Engineer: How does a small protein grip a site where charged arginines lie among greasy phenylalanine, proline and valine side chains? The target is an HTH hxlR-type domain-containing protein from Pseudomonadota.

Target sequence: MTLNAKNDKYGCPVCEKIAREEGLMNDVDDTPYCPVEKTLSLIGGKYKALILWRLMEGPMRFSQLARIVTGATPRTLTRQLRELEDDHLVHRHVYAEVPVRVEYSLTPQGESIYPILASMYRWGSGYLKAHGKKVGCAMKPPAGMETEEEDEAAAA

Starting 66-residue minibinder: SDEEEEEEEFAEEEWFQLFFAEFGGLLKDDKGREEAKEKMREFFDDDEDRKLVDIAVDRMYDLLNQ

Backbone model:
Amino acid sequence: MTLNAKNDKYGCPVCEKIAREEGLMNDVDDTPYCPVEKTLSLIGGKYKALILWRLMEGPMRFSQLARIVTGATPRTLTRQLRELEDDHLVHRHVYAEVPVRVEYSLTPQGESIYPILASMYRWGSGYLKAHGKKVGCAMKPPAGMETEEEDEAAAA
Amino acid sequence: SDEEEEEEEFAEEEWFQLFFAEFGGLLKDDKGREEAKEKMREFFDDDEDRKLVDIAVDRMYDLLNQ
């Protein structure tokens, strides 16, 4: 249990109240956020990083994502996708046709997360190998990095 | 009843509507109806949920072919 360091804003709550009452804070919430904590909140959890990683390959329909994210119920998957859309990382595109076609894709901001996810993959892969564990990711490794299984297949 | 209410809520869920957008075009004949059921059942592990899928698909089939 931390002493609630996340709620220890610059200035105390009493100081914020005084500033607000004296018009020093014009109803705009400009509370600073930790960039690392914010990033983790956007991509953390069981499924969001995987969804983002797979959408790097291109747009996908709901059933394609559901097949990839096998541990999530369809209800959970819709919730995750809505949160990613609300956070401006995923775009839901509705094509005007009959029946309506819905596809999910990355926004430019969502695409910009790739270097972060790639670094996590590289670090995690090294961690797993150092502890005698296999790397098991359904998607290709980041550019310039290959698994031992791919190397073996290419040599054969 | 609770079962009837559950069946109606199951078909109204967003995930069902998303699947219906993808597979609803199959609901033109008995073969397509069964294919739609097979495609949607893939995403559920529980036999009761799969039964609800079948009921929801049959309900939509009936509505589209009145």
């Amino acid at each position: 249990m931390t002493l609630n360091a996340k709620n220890d804003k610059y200035g105390c709550p009493v100081c914020e109240k005084i500033a607000r009452e004296e018009g020093l804070m014009n109803d705009v919430d400009d509370t600073p956020y930790c960039p690392v904590e914010k990033t983790l909140s956007l991509i953390g959890g069981k499924y969001k990083a995987l969804i983002l990683w797979r959408l790097m390959e291109g747009p996908m329909r709901f059933s394609q994502l559901a097949r990839i994210v096998t541990g999530a119920t369809p209800r959970t998957l819709t919730r995750q996708l809505r949160e990613l859309e609300d956070d401006h990382l995923v775009h839901r595109h509705v094509y005007a046709e009959v029946p309506v076609r819905v596809e999910y894709s990355l926004t430019p901001q969502g695409e910009s997360i790739y270097p972060i996810l790639a670094s996590m993959y590289r670090w995690g892969s090294g961690y797993l190998k150092a502890h005698g564990k296999k790397v098991g990711c359904a998607m290709k490794p980041p550019a310039g990095m290959e698994t031992e299984e791919e190397d073996e297949a290419a040599a054969a | 009843s609770d079962e009837e209410e559950e069946e109606e809520e199951f078909a109204e869920e967003e995930w069902f509507q998303l699947f219906f957008a993808e597979f609803g075009g199959l609901l033109k004949d008995d073969k397509g109806r069964e294919e739609a059921k097979e495609k949607m059942r893939e995403f559920f592990d529980d036999d009761e949920d799969r039964k609800l899928v079948d009921i929801a698909v049959d309900r939509m089939y009936d509505l589209l072919n009145q």

Analyst: Every structure and binding change here is a computed prediction, unconfirmed by measurement. Each binder mutant is compared with the best design so far, the reference.

Engineer: Binder E22 touches target R61 and hydrogen-bonds to F62 and S63, F23 grazes S63, and F44 rests on P74. True or false: E22D+F23Y+F44L binds less tightly than the start.

Analyst: False; predicted binding tightens, and this becomes the reference. D22 keeps those hydrogen bonds and adds a salt bridge to target R61, Y23 hydrogen-bonds to R67, L44 retains P74, and binder F19 gains A66. The new polar links plausibly help, though none is isolated.

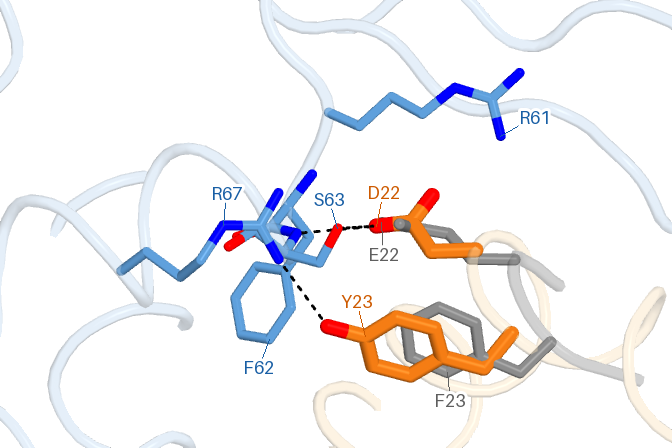
E22D and F23Y near target R61, F62, S63 and R67, with old side chains gray, new ones orange and target residues blue. The close-ups each come from a single predicted structure, whose polar contacts are dashed; the text follows the consensus of the predictions, so the two can differ.

Engineer: Does D22Y+Y23R, replacing those partners of target R61, S63 and R67, sacrifice binding strength?

Analyst: Yes, predicted strength falls sharply, and no reliable pose emerges. Removing an acid and adding a positive charge beside arginines is probably unfavorable.

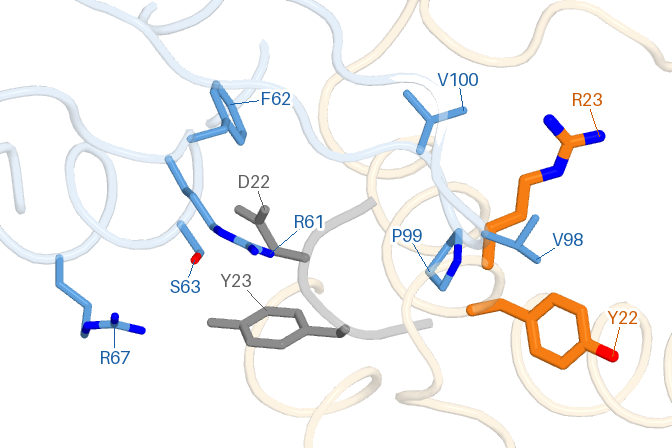
D22Y and Y23R overlaid on the reference pose, near target R61, S63 and R67.

Engineer: Binder F20, A21 and L44 lie against target P99, V100 and P74, respectively. Is the binder improved by F20E+A21E+L44Y?

Analyst: It appears not; modelled binding is far worse, with no dependable placement. The target's nonpolar loop residues may be poor company for glutamates.

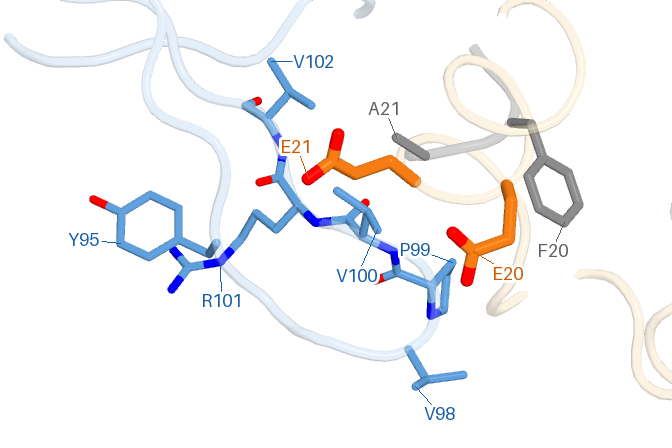
F20E and A21E overlaid on the reference pose, near target P99 and V100.

Engineer: Binder F19 touches target F62, S63, A66 and P74, while D49 pairs with R75. What happens with F19M+D49E?

Analyst: Binding probably improves, and both substitutions carry forward. M19 keeps only target F62 and S63, and E49 preserves the salt bridge. These contacts do not explain the gain.

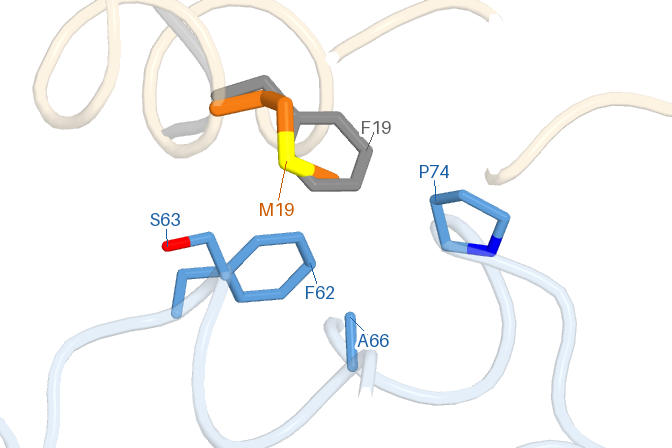
F19M near target F62, S63, A66 and P74.

Engineer: Binder A21 now brushes target R61, P99 and V100, and E49 pairs with R75. True or false: A21G+E49F binds less tightly than the reference.

Analyst: True, much less tightly by prediction, with an uncertain pose. Phenylalanine cannot form the salt bridge, and glycine may loosen the binder's second helix.

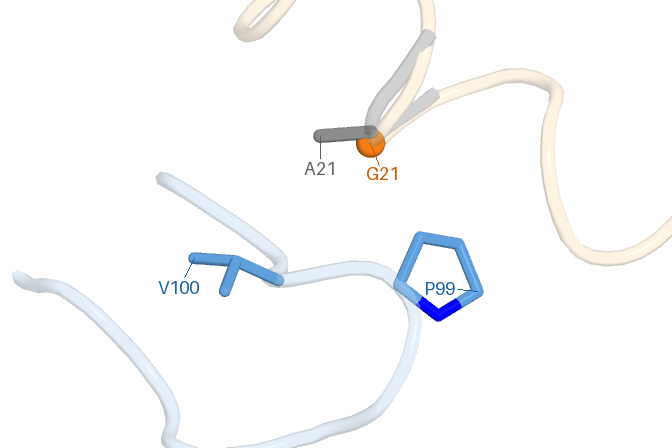
A21G near target P99 and V100.

Engineer: In that helix, W15 contacts target F62, P74 and R75, M19 meets F62 and S63, and F20 now lacks a steady partner. Does W15S+M19L+F20Y sacrifice strength?

Analyst: No, computed strength improves, giving a new reference. S15 retains target P74 and R75, L19 sits against F62 and P74, and Y20 reaches P99. Leucine may compensate for the lost tryptophan ring, but the individual contributions are unresolved.

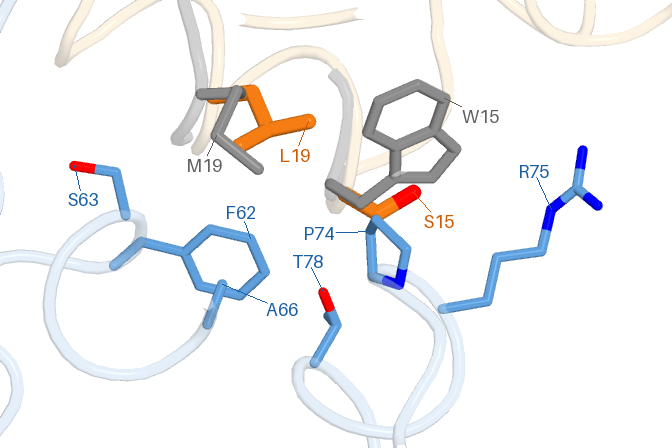
W15S and M19L near target F62, S63, P74 and R75.

Engineer: Binder E7, in the first helix, and D45, in a loop, make no lasting target contact; E49 pairs with target R75. Is E7V+D45S+E49D an improvement?

Analyst: It appears so in the predictions, and all three are kept. D49 still bridges to R75 while V7 and S45 remain unengaged, so the contacts offer no explanation.

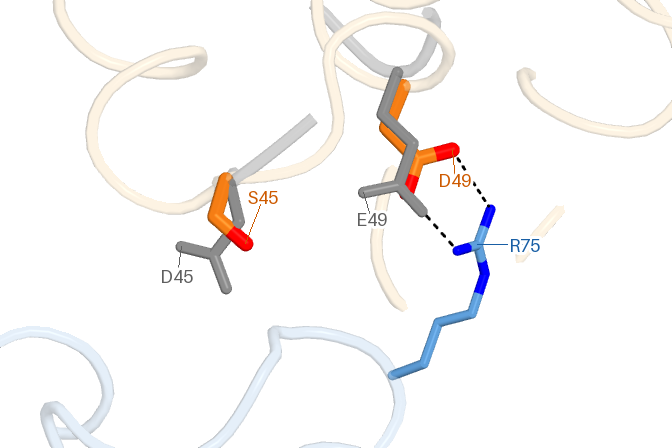
E49D and D45S, shown with target R75.

Engineer: Binder V7 has no partner, Y23 touches target S63 and hydrogen-bonds to R67, and D49 pairs with R75. What happens with V7A+Y23F+D49E?

Analyst: Binding probably stays level, so the reference stands. F23 keeps S63 without the hydrogen bond, and E49 keeps R75. The tyrosine hydroxyl seems dispensable in this combination.

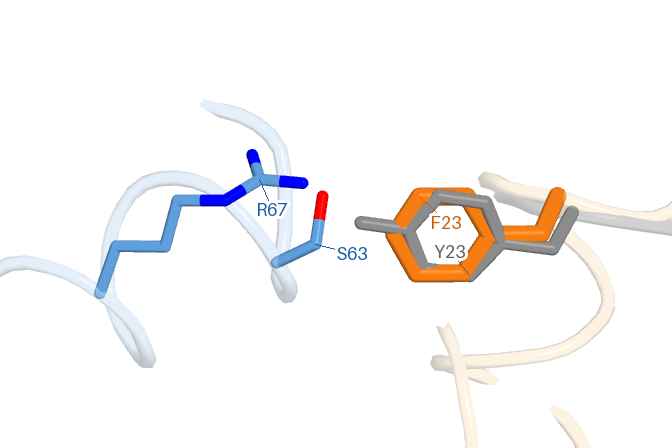
Y23F near target S63 and R67.

Engineer: Binder L18 nestles against target F62 and V102, and A21 against V100. F43, in the third helix, covers target S63, A66, R67 and P74. True or false: L18F+A21G+F43Q weakens binding.

Analyst: True; the predicted loss is large, and no trustworthy pose remains. Crowding at 18, a floppier helix or the missing ring at 43 could each contribute.

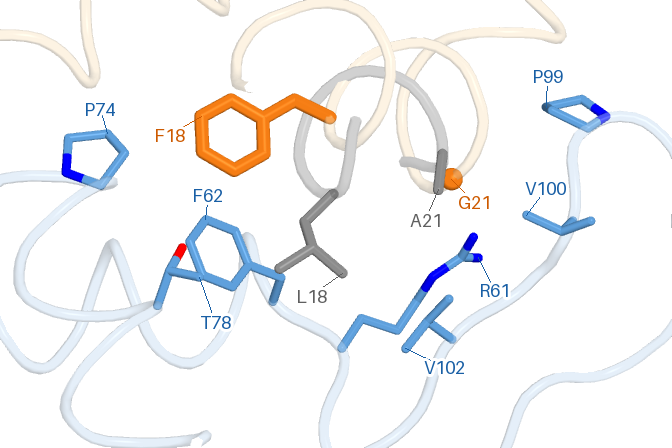
L18F and A21G overlaid on the reference pose, near target F62, V100 and V102.

Engineer: Binder E14 touches target T78 and forms salt bridges with R82 and R92, G25 skims P99, and D49 pairs with R75. Does E14Y+G25I+D49F sacrifice strength?

Analyst: Yes, severely in the model, which cannot settle on a placement. Swapping two acids for aromatics probably leaves target arginines without countercharges.

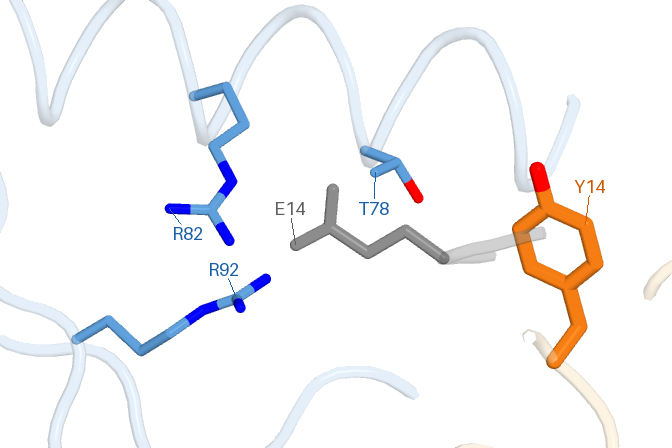
E14Y overlaid on the reference pose, near target T78, R82 and R92.

Engineer: Binder A11, in the first helix, and D47 and E48, in the fourth, have no stable target partners. Is the binder improved by A11M+D47E+E48N?

Analyst: It appears so; predicted binding strengthens, and this becomes the reference. The new residues have no stable partners either, leaving the gain unexplained.

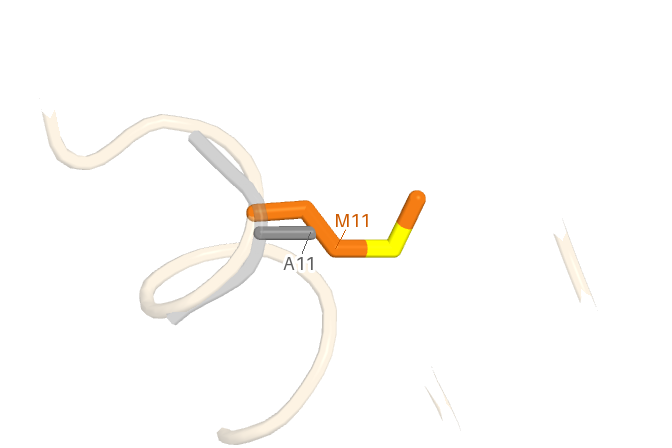
A11M, with no target residue close enough to draw.

Engineer: E9, K51 and I55, in those same helices, also lack steady target contacts. What happens with E9R+K51R+I55L?

Analyst: Binding probably holds level, and the reference stays. The replacements remain outside the interface, which may explain why even a charge reversal is tolerated.

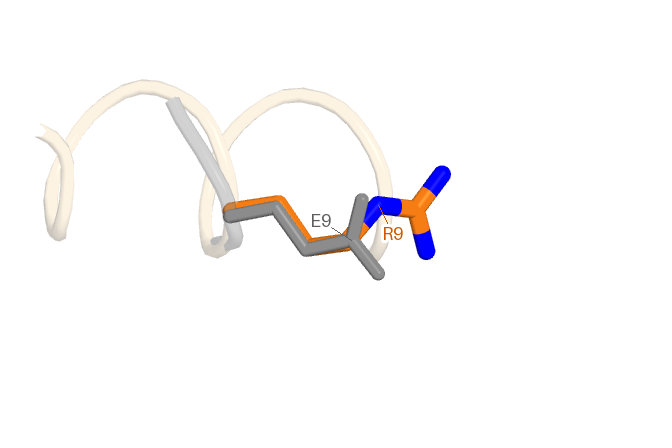
E9R, with no target residue in drawing range.

Engineer: Binder L18 contacts target F62 and V102, A21 meets V100, and G24 grazes P99. True or false: L18Y+A21I+G24K binds less tightly than the reference.

Analyst: True, far less tightly by computation. Y18 keeps target F62 and hydrogen-bonds to R92, I21 moves to V102, K24 touches P99, and L19 gains S63. However, binder E14 loses its R92 salt bridge and Y20 loses P99. The bulkier side chains may displace the helix, costing more than the new contacts return.

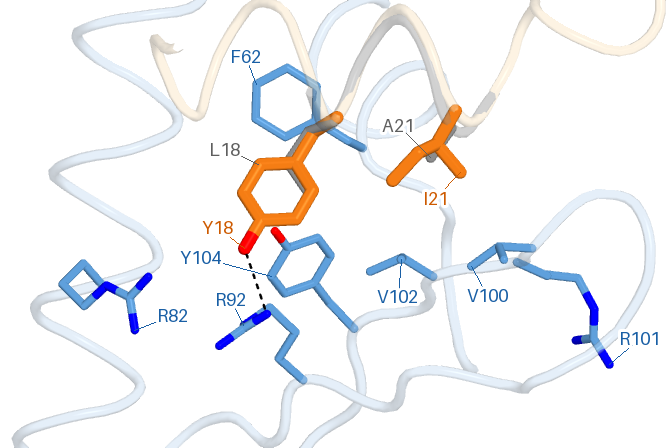
L18Y and A21I near target F62, R92, V100 and V102.

Engineer: Binder S1 and D2 have no regular target contact, unlike L18 on target F62 and V102. Does S1N+D2N+L18G sacrifice strength?

Analyst: Yes, a large loss is expected. N1 and N2 stay unengaged, and G18 hardly reaches F62. Binder E14, Y20 and A21 lose target R92, P99 and V100, respectively, suggesting that leucine helps seat the whole helix.

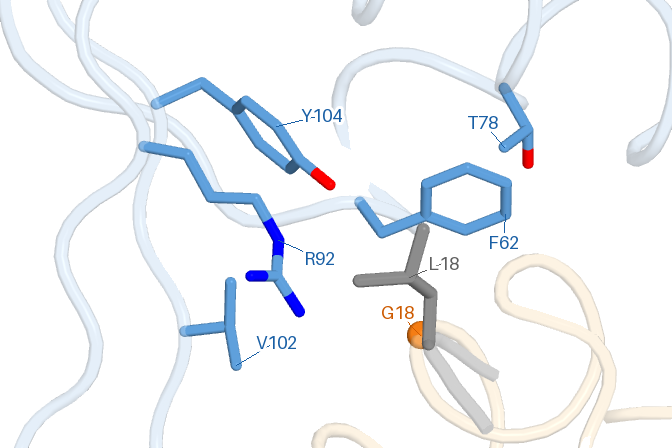
L18G near target F62, R92 and V102.

Engineer: Binder K31 and M60, in the third and fourth helices, have no consistent target contact. Is K31A+M60L an improvement?

Analyst: It appears not; predicted binding is about the same, so neither is kept. Neither replacement engages the target.

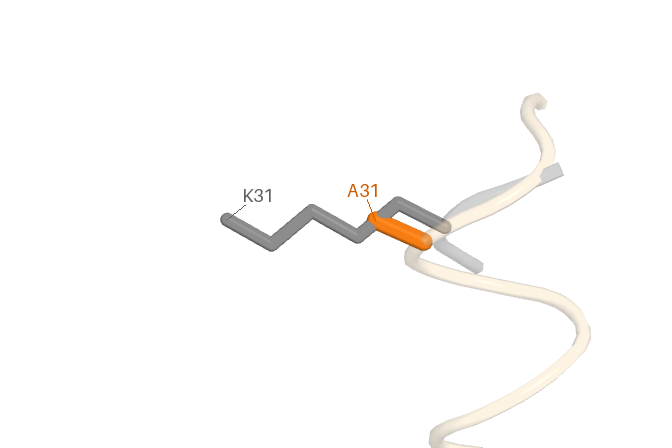
K31A, with no target residue near enough to show.

Engineer: Binder L64 and N65, near the chain's end, likewise lack target partners. What happens with L64I+N65H?

Analyst: Binding probably stays level, leaving the reference in place. Both positions remain off the interface, and binder L18 picks up target T78 without evident benefit.

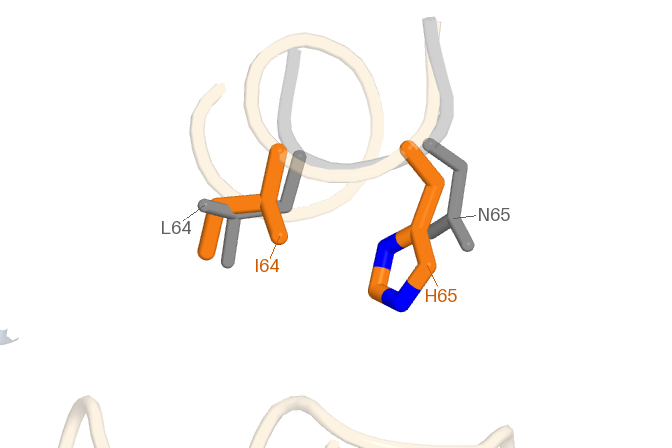
L64I and N65H, with no target residue close enough to draw.

Engineer: Binder L18 and L19 share target F62 and touch V102 and P74, respectively, while A21 meets V100. True or false: L18F+L19M+A21F weakens binding.

Analyst: True; predicted binding is far weaker, with no credible pose. Methionine at 19 appears in an earlier reference, so crowding by the two rings is the likelier cause.

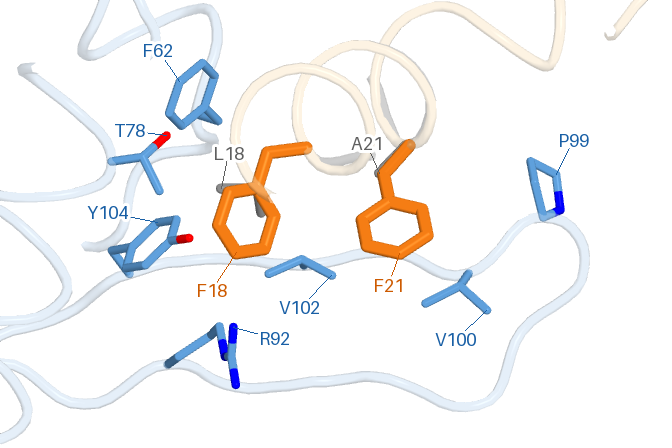
L18F and A21F near target F62, V100 and V102.

Engineer: Which design is best overall?

Analyst: The reference ending with A11M+D47E+E48N, which has a confidently modelled interface and is predicted to bind far better than the start.

Its sequence: SDEEEEVEEFMEEESFQLLYADYGGLLKDDKGREEAKEKMREFLSDENDRKLVDIAVDRMYDLLNQ

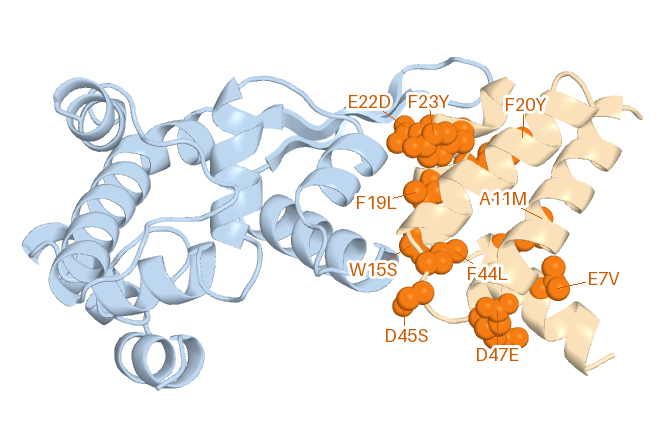
The final complex, with the target pale blue, the binder pale orange and side chains differing from the start as orange spheres.

Engineer: What does this target want from a binder?

Analyst: The predictions favor acids around a compact nonpolar center. Binder E13 and D49 pair with target R75, E14 with R82 and R92, and D22 with R61. D22 also hydrogen-bonds to the backbone of target F62 and S63, and either acid seems to serve at binder position 49.

In the center, they favor binder leucines at 18 and 19 on target F62, a small alanine at 21 against V100, and Y20 on P99. Binder aromatics at 23 and 43 cover target S63, while S15, F43 and L44 meet P74.

They disfavor replacing the interface acids with aromatics, putting acids against target P99 and V100, and placing glycine or bulkier residues at binder positions 18 and 21. Because every mutant combines substitutions, these single-position preferences remain inferences.